# Substitutions in a nanobody against a Legionella lysozyme inhibitor domain

The target is a C-type lysozyme inhibitor domain-containing protein from Legionella.

Target sequence: MKKGLAVLMVFLGFPVFAGTKTMECVLQGVSERVIFALPEKAGEMPSIDFVYPVKVSLYSLRDNNLLLMAVDSEDSSRPRLFISAQKTANQSGYDGQFMTDAGGNALQVDNGPVRCHLKQLNRPE

Starting nanobody, numbered sequentially along the chain: QVQLQESGGGLVQAGGSLRLSCAASGSTFIFIRMGWYRQAPGKEREFVATIILDDFTYYADSVKGRFTISRDNAKNTVYLQMNSLKPEDTAVYYCAVRVLDLDNGGKFYQYWGQGTQVTVSS

Folding the sequences together gives this model.
Amino acid sequence: MKKGLAVLMVFLGFPVFAGTKTMECVLQGVSERVIFALPEKAGEMPSIDFVYPVKVSLYSLRDNNLLLMAVDSEDSSRPRLFISAQKTANQSGYDGQFMTDAGGNALQVDNGPVRCHLKQLNRPE
Amino acid sequence: QVQLQESGGGLVQAGGSLRLSCAASGSTFIFIRMGWYRQAPGKEREFVATIILDDFTYYADSVKGRFTISRDNAKNTVYLQMNSLKPEDTAVYYCAVRVLDLDNGGKFYQYWGQGTQVTVSS
């Protein structure tokens, strides 16, 4: 009995079921992929999918610039993710640089080029 | 809502292999990540391997080249093939899944299995 919200979402041109906008970032040279959900309200911090739980300490998405910084949710002295990227002229996405620490007891720090694209994720069916 | 069933742990000699399995059932959430973490006595739980969305895989440096993660999307099951096991791989291994909850403003939630013991003897 779970279909009422699909009608409310159709005003955005989406059919069927509720979805959300996410940013998917491919980290060149590392197999890790970072996904975060775009906040619906100005000033809110995004929810981030990372190998460890993180707390966003800085987030800005403007027309031309994406800036994101997150620290470990249990150790605020340990940076886990940094992305600074700029929108390409042809609107293919955002290109820039990243740093991650995906380590456990020992550090696993990587950095390099990053490319991010907006995606729409919908319920599986 | 999401239920996880792990299997495949046990005792093995150094240099040996084990294959862990974790079947996920329940919710209609989007399964963003399925993966494995481990916790040795006296240490913090640490990341081992994950498969993101359908087939993008990522590993902790300590296991690269020895462990392989894979996923059966039809069964919502994730596997960890552990080869060339070392005594330092001894730990409780936890299955974890990360979902995106479309009904709660697009937030990510993590669910954990109960853990399965892997013991590697020297």
């Amino acid at each position: 009995m779970k279909k009422g919200l699909a009608v409310l979402m159709v005003f955005l041109g989406f059919p069927v079921f509720a979805g959300t906008k996410t940013m998917e970032c491919v980290l060149q040279g590392v197999s890790e992929r970072v996904i975060f959900a775009l906040p619906e309200k100005a000033g809110e911090m995004p929810s981030i999918d990372f190998v460890y739980p993180v707390k966003v300490s800085l987030y800005s998405l403007r027309d031309n610039n994406l800036l994101l910084m997150a620290v470990d949710s249990e150790d605020s002295s340990r940076p886990r993710l940094f992305i600074s990227a700029q929108k390409t002229a042809n609107q293919s996405g955002y290109d820039g640089q990243f740093m991650t620490d995906a380590g456990g007891n020992a550090l696993q720090v990587d950095n390099g080029p990053v490319r991010c694209h907006l995606k729409q994720l919908n319920r599986p069916e | 809502q999401v239920q996880l069933q792990e299997s495949g742990g046990g005792l093995v000699q150094a240099g040996g292999s084990l294959r862990l399995s974790c079947a996920a059932s329940g919710s209609t959430f989007i399964f963003i990540r399925m993966g494995w973490y481990r916790q040795a006595p006296g240490k913090e739980r640490e990341f081992v391997a994950t498969i993101i969305l359908d087939d993008f895989t990522y590993y902790a440096d300590s296991v690269k080249g020895r462990f392989t993660i894979s996923r059966d999307n039809a069964k919502n099951t994730v596997y960890l093939q552990m080869n060339s096991l070392k005594p330092e791989d001894t730990a409780v291994y936890y299955c974890a899944v990360r979902v995106l909850d479309l009904d709660n403003g697009g937030k990510f939630y993590q669910y954990w299995g109960q853990g399965t013991q892997v013991t590697v003897s020297s």

All structures and binding outcomes here come from prediction, not measurement.

## Trial 1: p.Thr28Asn

In the starting design, the initial reference, Thr28 of CDR1 only grazes target Arg123. The predicted effect of p.Thr28Asn is to reduce binding. The asparagine gains a hydrogen bond to Arg123, so the contacts do not explain the loss. The reference is unchanged.

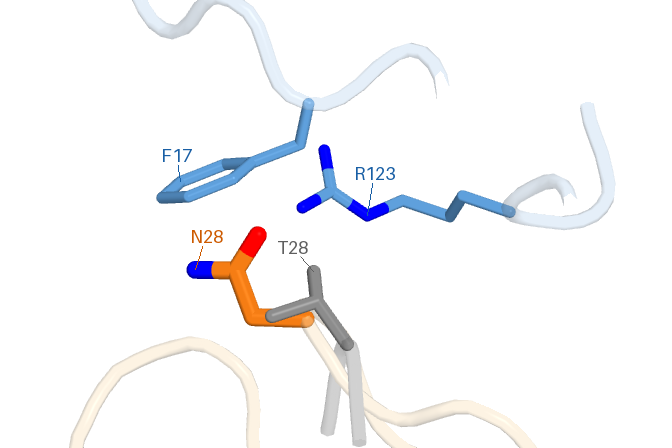
Close-up of p.Thr28Asn near target Phe17 and Arg123, with the old binder laid onto the new pose (old side chain gray, new one orange, target residues blue). These views use one predicted model apiece and draw its polar contacts as dashes; only those that persist from model to model count as bonds in the text.

## Trial 2: p.Arg98Leu

Binder Arg98, in CDR3, forms a salt bridge with target Asp49 and a hydrogen bond to the backbone of target Phe50. Modelled binding after p.Arg98Leu is much weaker, and the variant has no reliable placement on the target. Leucine can supply neither interaction, which probably leaves Asp49 poorly compensated. Arg98 stays.

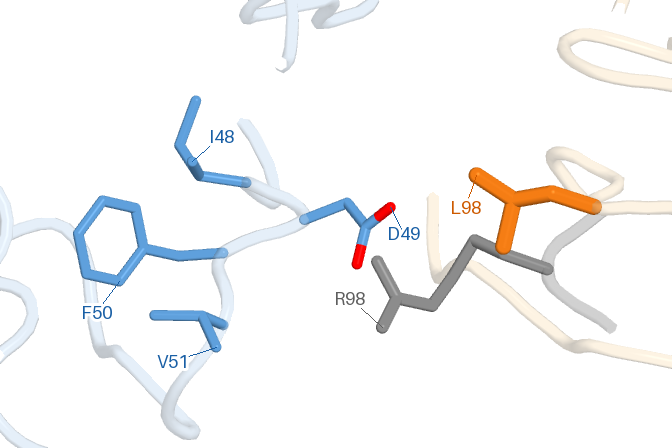
The p.Arg98Leu site with target Ile48, Asp49, Phe50 and Val51.

## Trial 3: p.Thr50Pro

Binder Thr50, in CDR2, makes only marginal contact with target Val51. The p.Thr50Pro substitution is predicted to destabilize binding, and the modelled arrangement becomes uncertain. With so little contact to lose, the likely cause lies within the nanobody, where proline removes a backbone hydrogen-bond donor and could distort the local structure. Thr50 is retained.

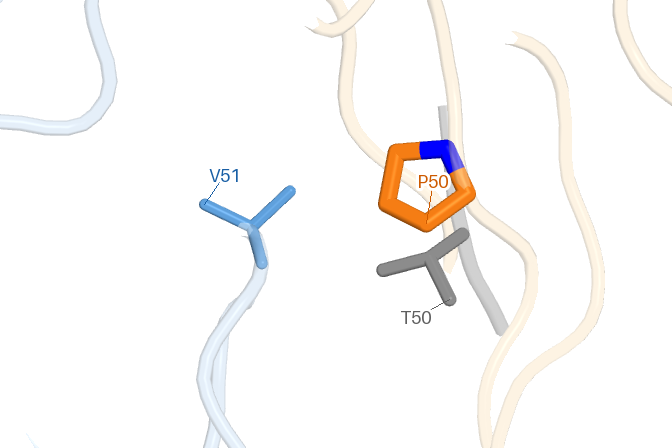
Close-up of p.Thr50Pro beside target Val51.

## Trial 4: p.Phe108His

Phe108 of CDR3 lies against target strand residues Ile35, Phe36, Ser47, Ile48 and Asp49. Weaker binding is computed for p.Phe108His, with no dependable binding geometry. Histidine keeps a ring but is smaller and more polar, and presumably covers this partly hydrophobic surface less well. The reference keeps Phe108.

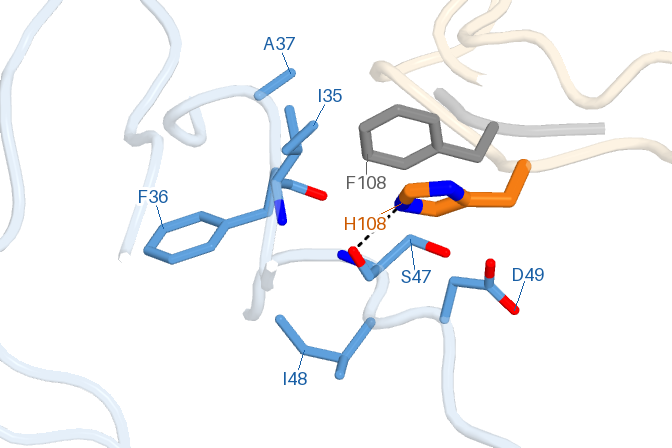
The p.Phe108His site with target Ile35, Phe36, Ala37, Ser47, Ile48 and Asp49.

## Trial 5: p.Arg98Ile

This substitution again replaces the CDR3 arginine that engages target Asp49 and the Phe50 backbone. In the prediction, p.Arg98Ile appears to impair binding severely, and the complex cannot be modelled with confidence. Isoleucine fares like leucine, suggesting that a differently shaped hydrophobic group is no substitute for the polar interactions. The reference stands.

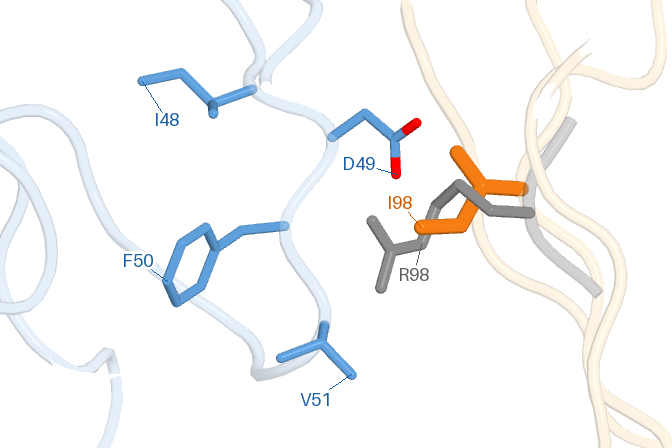
Close-up of p.Arg98Ile with target Ile48, Asp49, Phe50 and Val51.

## Trial 6: p.Thr50Val

Here valine replaces the CDR2 threonine that brushes target Val51. The p.Thr50Val variant does essentially nothing to predicted binding. The new side chain rests against Val51, without evident benefit. Valine closely matches threonine in size and branching, so the hydroxyl seems dispensable, and the loss with proline more plausibly reflects backbone geometry. The substitution is not carried forward.

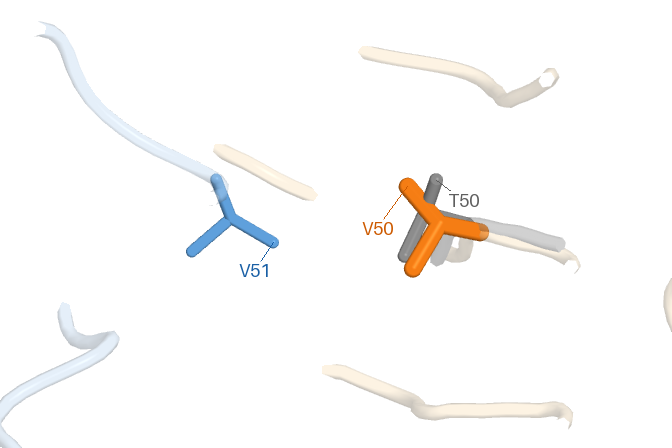
The p.Thr50Val site beside target Val51.

## Trial 7: p.Phe56Val

Binder Phe56, in CDR2, leans on the target loop at Ser31 and Arg33. Binding after p.Phe56Val is expected to be far weaker, and no trustworthy arrangement emerges. Valine is hydrophobic but probably too short to cover the loop, and it lacks the aromatic face that can sit favorably against an arginine. Phe56 stays.

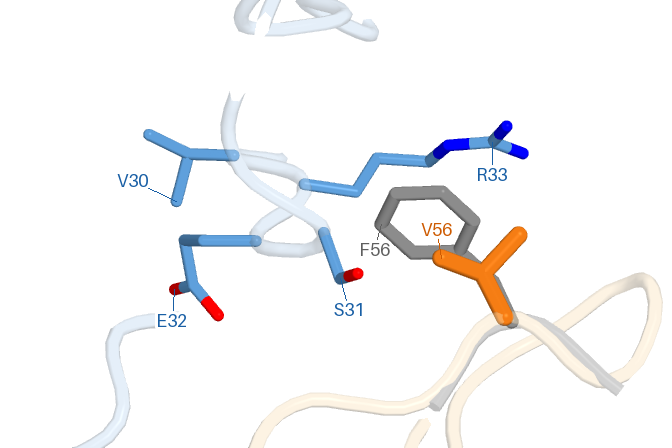
The p.Phe56Val variant laid onto the earlier design's pose, with target Val30, Ser31, Glu32 and Arg33.

## Trial 8: p.Arg98Gln

Glutamine now replaces the CDR3 arginine that pairs with target Asp49 and bonds to the Phe50 backbone. The prediction rates p.Arg98Gln as strongly destabilizing for binding, again leaving the placement uncertain. Glutamine can donate hydrogen bonds but is shorter and neutral. Together with leucine and isoleucine, it suggests that the site needs arginine's charge, reach or both. Arg98 is retained.

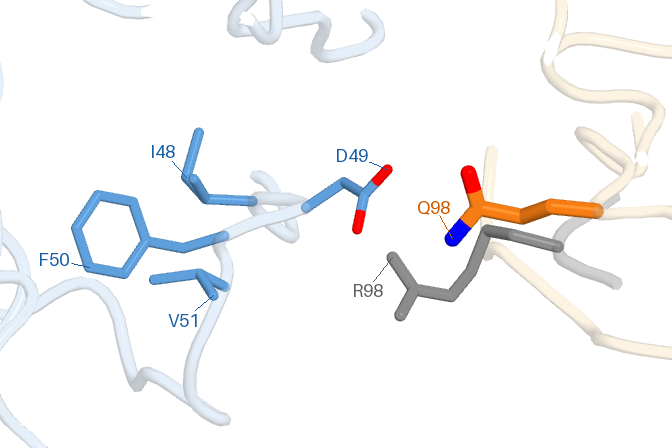
Close-up of p.Arg98Gln with target Ile48, Asp49, Phe50 and Val51.

## Trial 9: p.Arg33Tyr

Binder Arg33, in CDR1, forms salt bridges with target Glu32 and Asp49. It also hydrogen-bonds to the backbones of target Arg33 and Asp49 and lies against Asp49 and Phe50. Much weaker binding is computed for p.Arg33Tyr, with no reliable model of the complex. Tyrosine offers bulk and a hydroxyl, but probably cannot satisfy this acidic site without a positive charge. The reference is unchanged.

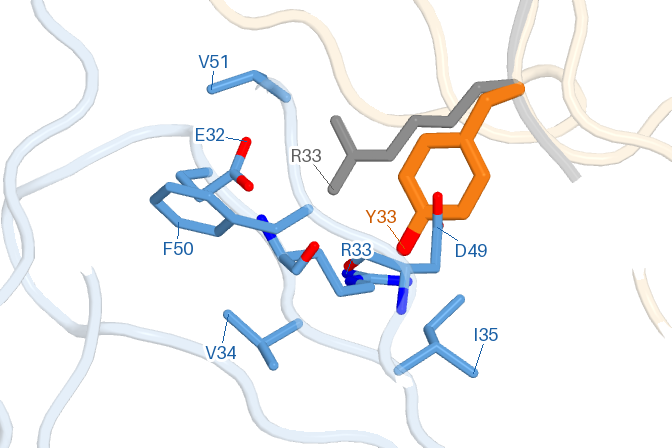
The p.Arg33Tyr variant laid onto the earlier design's pose, with target Glu32, Arg33, Val34, Ile35, Asp49, Phe50 and Val51.

## Trial 10: p.Asp103His

Asp103 of CDR3 forms a salt bridge with target Arg123. The p.Asp103His substitution appears to impair modelled binding. The histidine holds no consistent contact with the target. Elsewhere, binder Leu53 meets target Leu121, binder Leu100 meets target Ala37, and binder Tyr58 bonds to the backbone of target Ser31. These gains apparently do not offset the lost charge pair, and Asp103 stays.

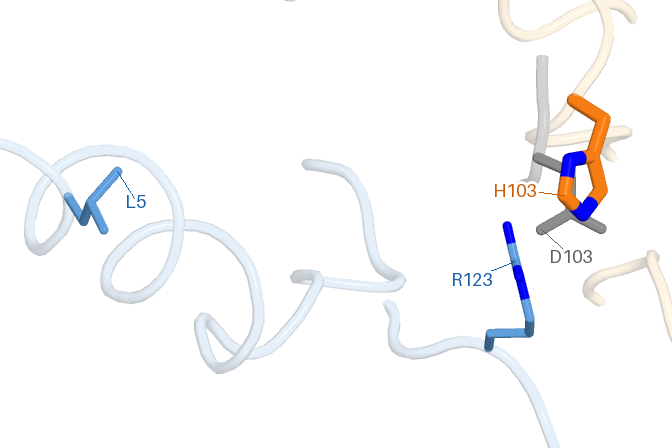
Close-up of p.Asp103His with target Leu5 and Arg123.

## Trial 11: p.Leu102Tyr

Binder Leu102, in CDR3, touches target Gly19, Thr20, Asn122 and Arg123. The predicted effect of p.Leu102Tyr is to improve binding. Tyrosine lies against Thr20 and the stretch from Leu121 to Pro124, and hydrogen-bonds to the Asn122 backbone, while binder Ile30 loses contact with Leu121 and Asn122. A broad ring with hydrogen-bonding capacity likely suits this mixed polar and nonpolar surface better than leucine. The variant becomes the reference.

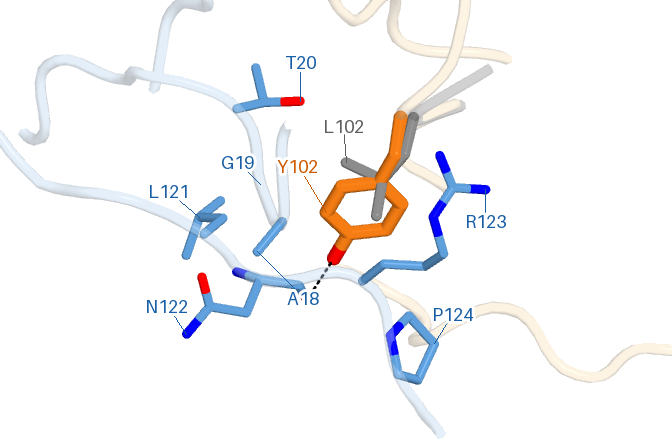
The p.Leu102Tyr site with target Ala18, Gly19, Thr20, Leu121, Asn122, Arg123 and Pro124.

## Trial 12: p.Asp103Gly

In the reference carrying Tyr102, binder Asp103 still pairs with target Arg123. Modelled binding after p.Asp103Gly is much weaker. Glycine makes no lasting target contact, and the nanobody shifts. Binder Tyr37 loses its packing and backbone hydrogen bond at target Val51, and binder Ile30 trades target Pro124 for Leu121. Binder Arg98 and Leu100 add packing with target Asp49 and Ala37, respectively. The salt bridge may help hold the nanobody in position, and glycine may also loosen CDR3. The reference stands.

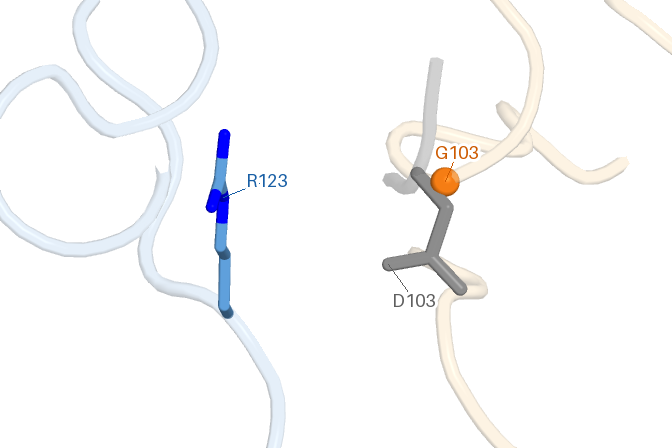
Close-up of p.Asp103Gly with target Arg123.

## Trial 13: p.Arg33Glu

Binder Arg33 continues to bridge target Glu32 and Asp49 and to bond to the backbone of target Arg33. The p.Arg33Glu substitution is predicted to be strongly destabilizing for binding, and no convincing binding mode is found. Charge reversal removes the salt bridges and probably adds repulsion from the target's acidic side chains. Binder Arg33 is retained.

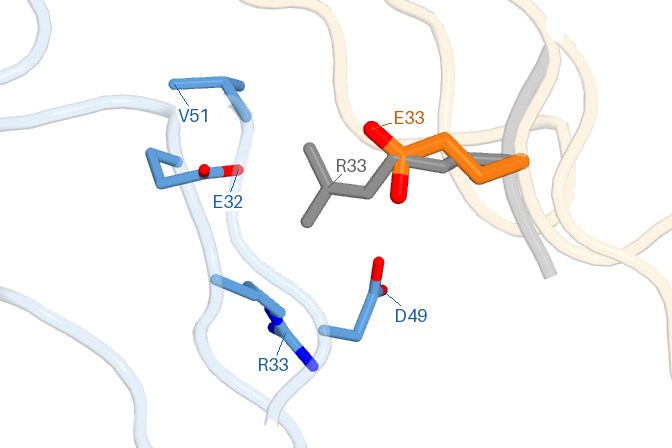
The p.Arg33Glu variant laid onto the earlier design's pose, with target Glu32, Arg33, Asp49 and Val51.

## Trial 14: p.Asp103Glu

This substitution lengthens the CDR3 side chain that pairs with target Arg123 while preserving its charge. Far weaker binding is computed for p.Asp103Glu. Glutamate keeps no stable target contact, and the nanobody again moves: its Tyr37 leaves target Val51 and its Ile30 leaves target Pro124. Binder Ile30 and Leu53 now touch target Leu121, and binder Leu100 touches target Ala37. Since histidine, glycine and glutamate all lose the salt bridge, aspartate's geometry seems to matter along with its charge. Asp103 stays.

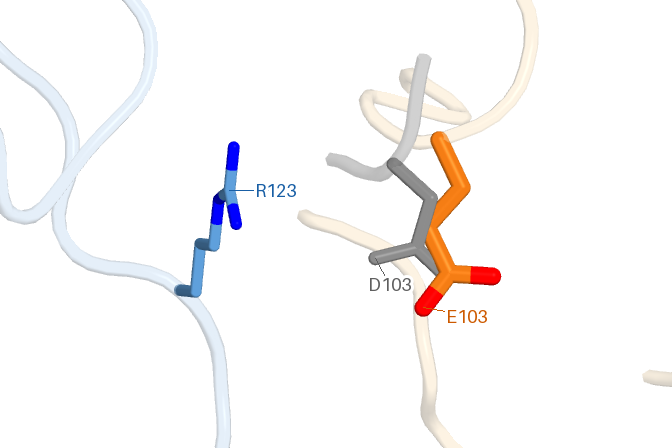
The p.Asp103Glu site with target Arg123.

## Trial 15: p.Ile30Arg

In the reference, Ile30 of CDR1 rests against target Pro124. The p.Ile30Arg substitution appears to improve predicted binding greatly. Arginine touches the same proline and forms no new salt bridge or hydrogen bond with the target, so its contacts do not account for the gain. The variant, carrying Arg30 and Tyr102, becomes the reference.

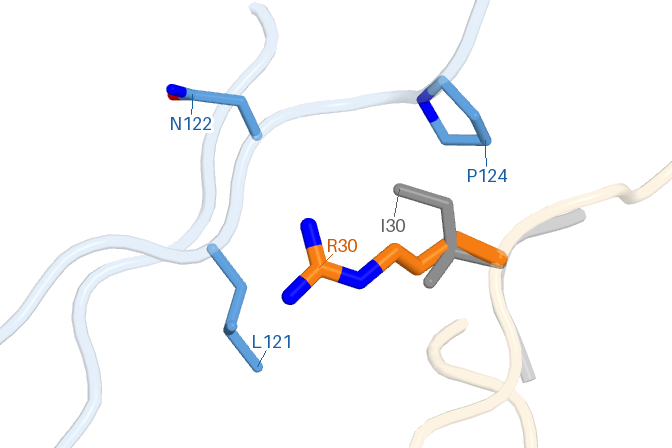
Close-up of p.Ile30Arg with target Leu121, Asn122 and Pro124.

## Trial 16: p.Arg33His

Histidine replaces the CDR1 arginine that forms salt bridges with target Glu32 and Asp49. The predicted effect of p.Arg33His is to reduce binding sharply. Histidine touches and hydrogen-bonds to Asp49, but the salt bridges disappear. Binder Glu46 also loses its bond to the backbone of target Asn105, and binder Tyr58 loses packing with target Ser31 and Val51. Like tyrosine and glutamate, the short, mostly neutral histidine probably cannot replace a long cationic side chain here. The reference is unchanged.

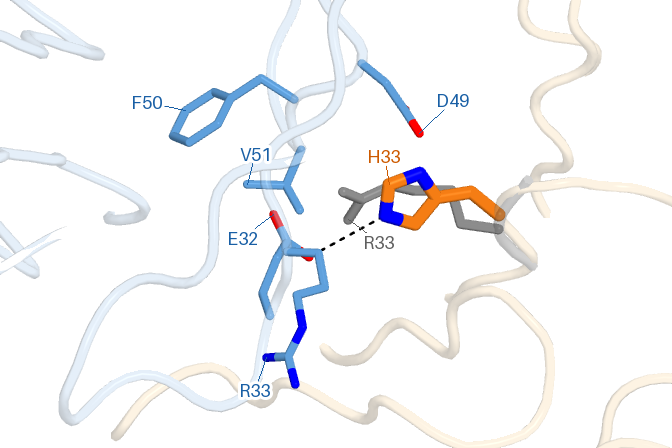
The p.Arg33His site with target Glu32, Arg33, Asp49, Phe50 and Val51.

## Final design and interface preferences

The best design carries p.Ile30Arg and p.Leu102Tyr. It is predicted to bind far better than the starting nanobody, and its interface is modelled with confidence.

Final sequence: QVQLQESGGGLVQAGGSLRLSCAASGSTFRFIRMGWYRQAPGKEREFVATIILDDFTYYADSVKGRFTISRDNAKNTVYLQMNSLKPEDTAVYYCAVRVLDYDNGGKFYQYWGQGTQVTVSS

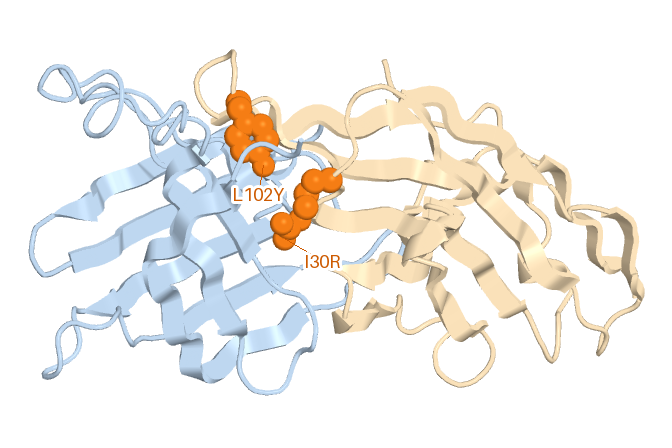
The whole final complex, with the target pale blue, the binder pale orange and the side chains that differ from the start as orange spheres.

The predictions favor a binder with precisely placed charges: arginines at 33 and 98 facing target Asp49, with the former also reaching target Glu32, and aspartate at 103 facing target Arg123. Around these they favor large aromatic side chains: Phe56 on the target loop at Arg33, Phe108 on the strands around target Ile35 and Ile48, and Tyr102 along target Leu121 to Pro124. Arginine is preferred to isoleucine at binder position 30, for reasons that remain unclear, while position 50 accepts threonine or valine. Binder Tyr37, Phe47 and Tyr58 also meet the target around Val51, but their requirements are untested.

The predictions disfavor neutralizing the arginines at 33 and 98, reversing the charge at 33, replacing Asp103 even with glutamate, shrinking Phe56 or Phe108, and placing proline at 50. They also caution against judging a substitution by added contacts alone, since binder Asn28 gains a hydrogen bond yet lowers predicted binding.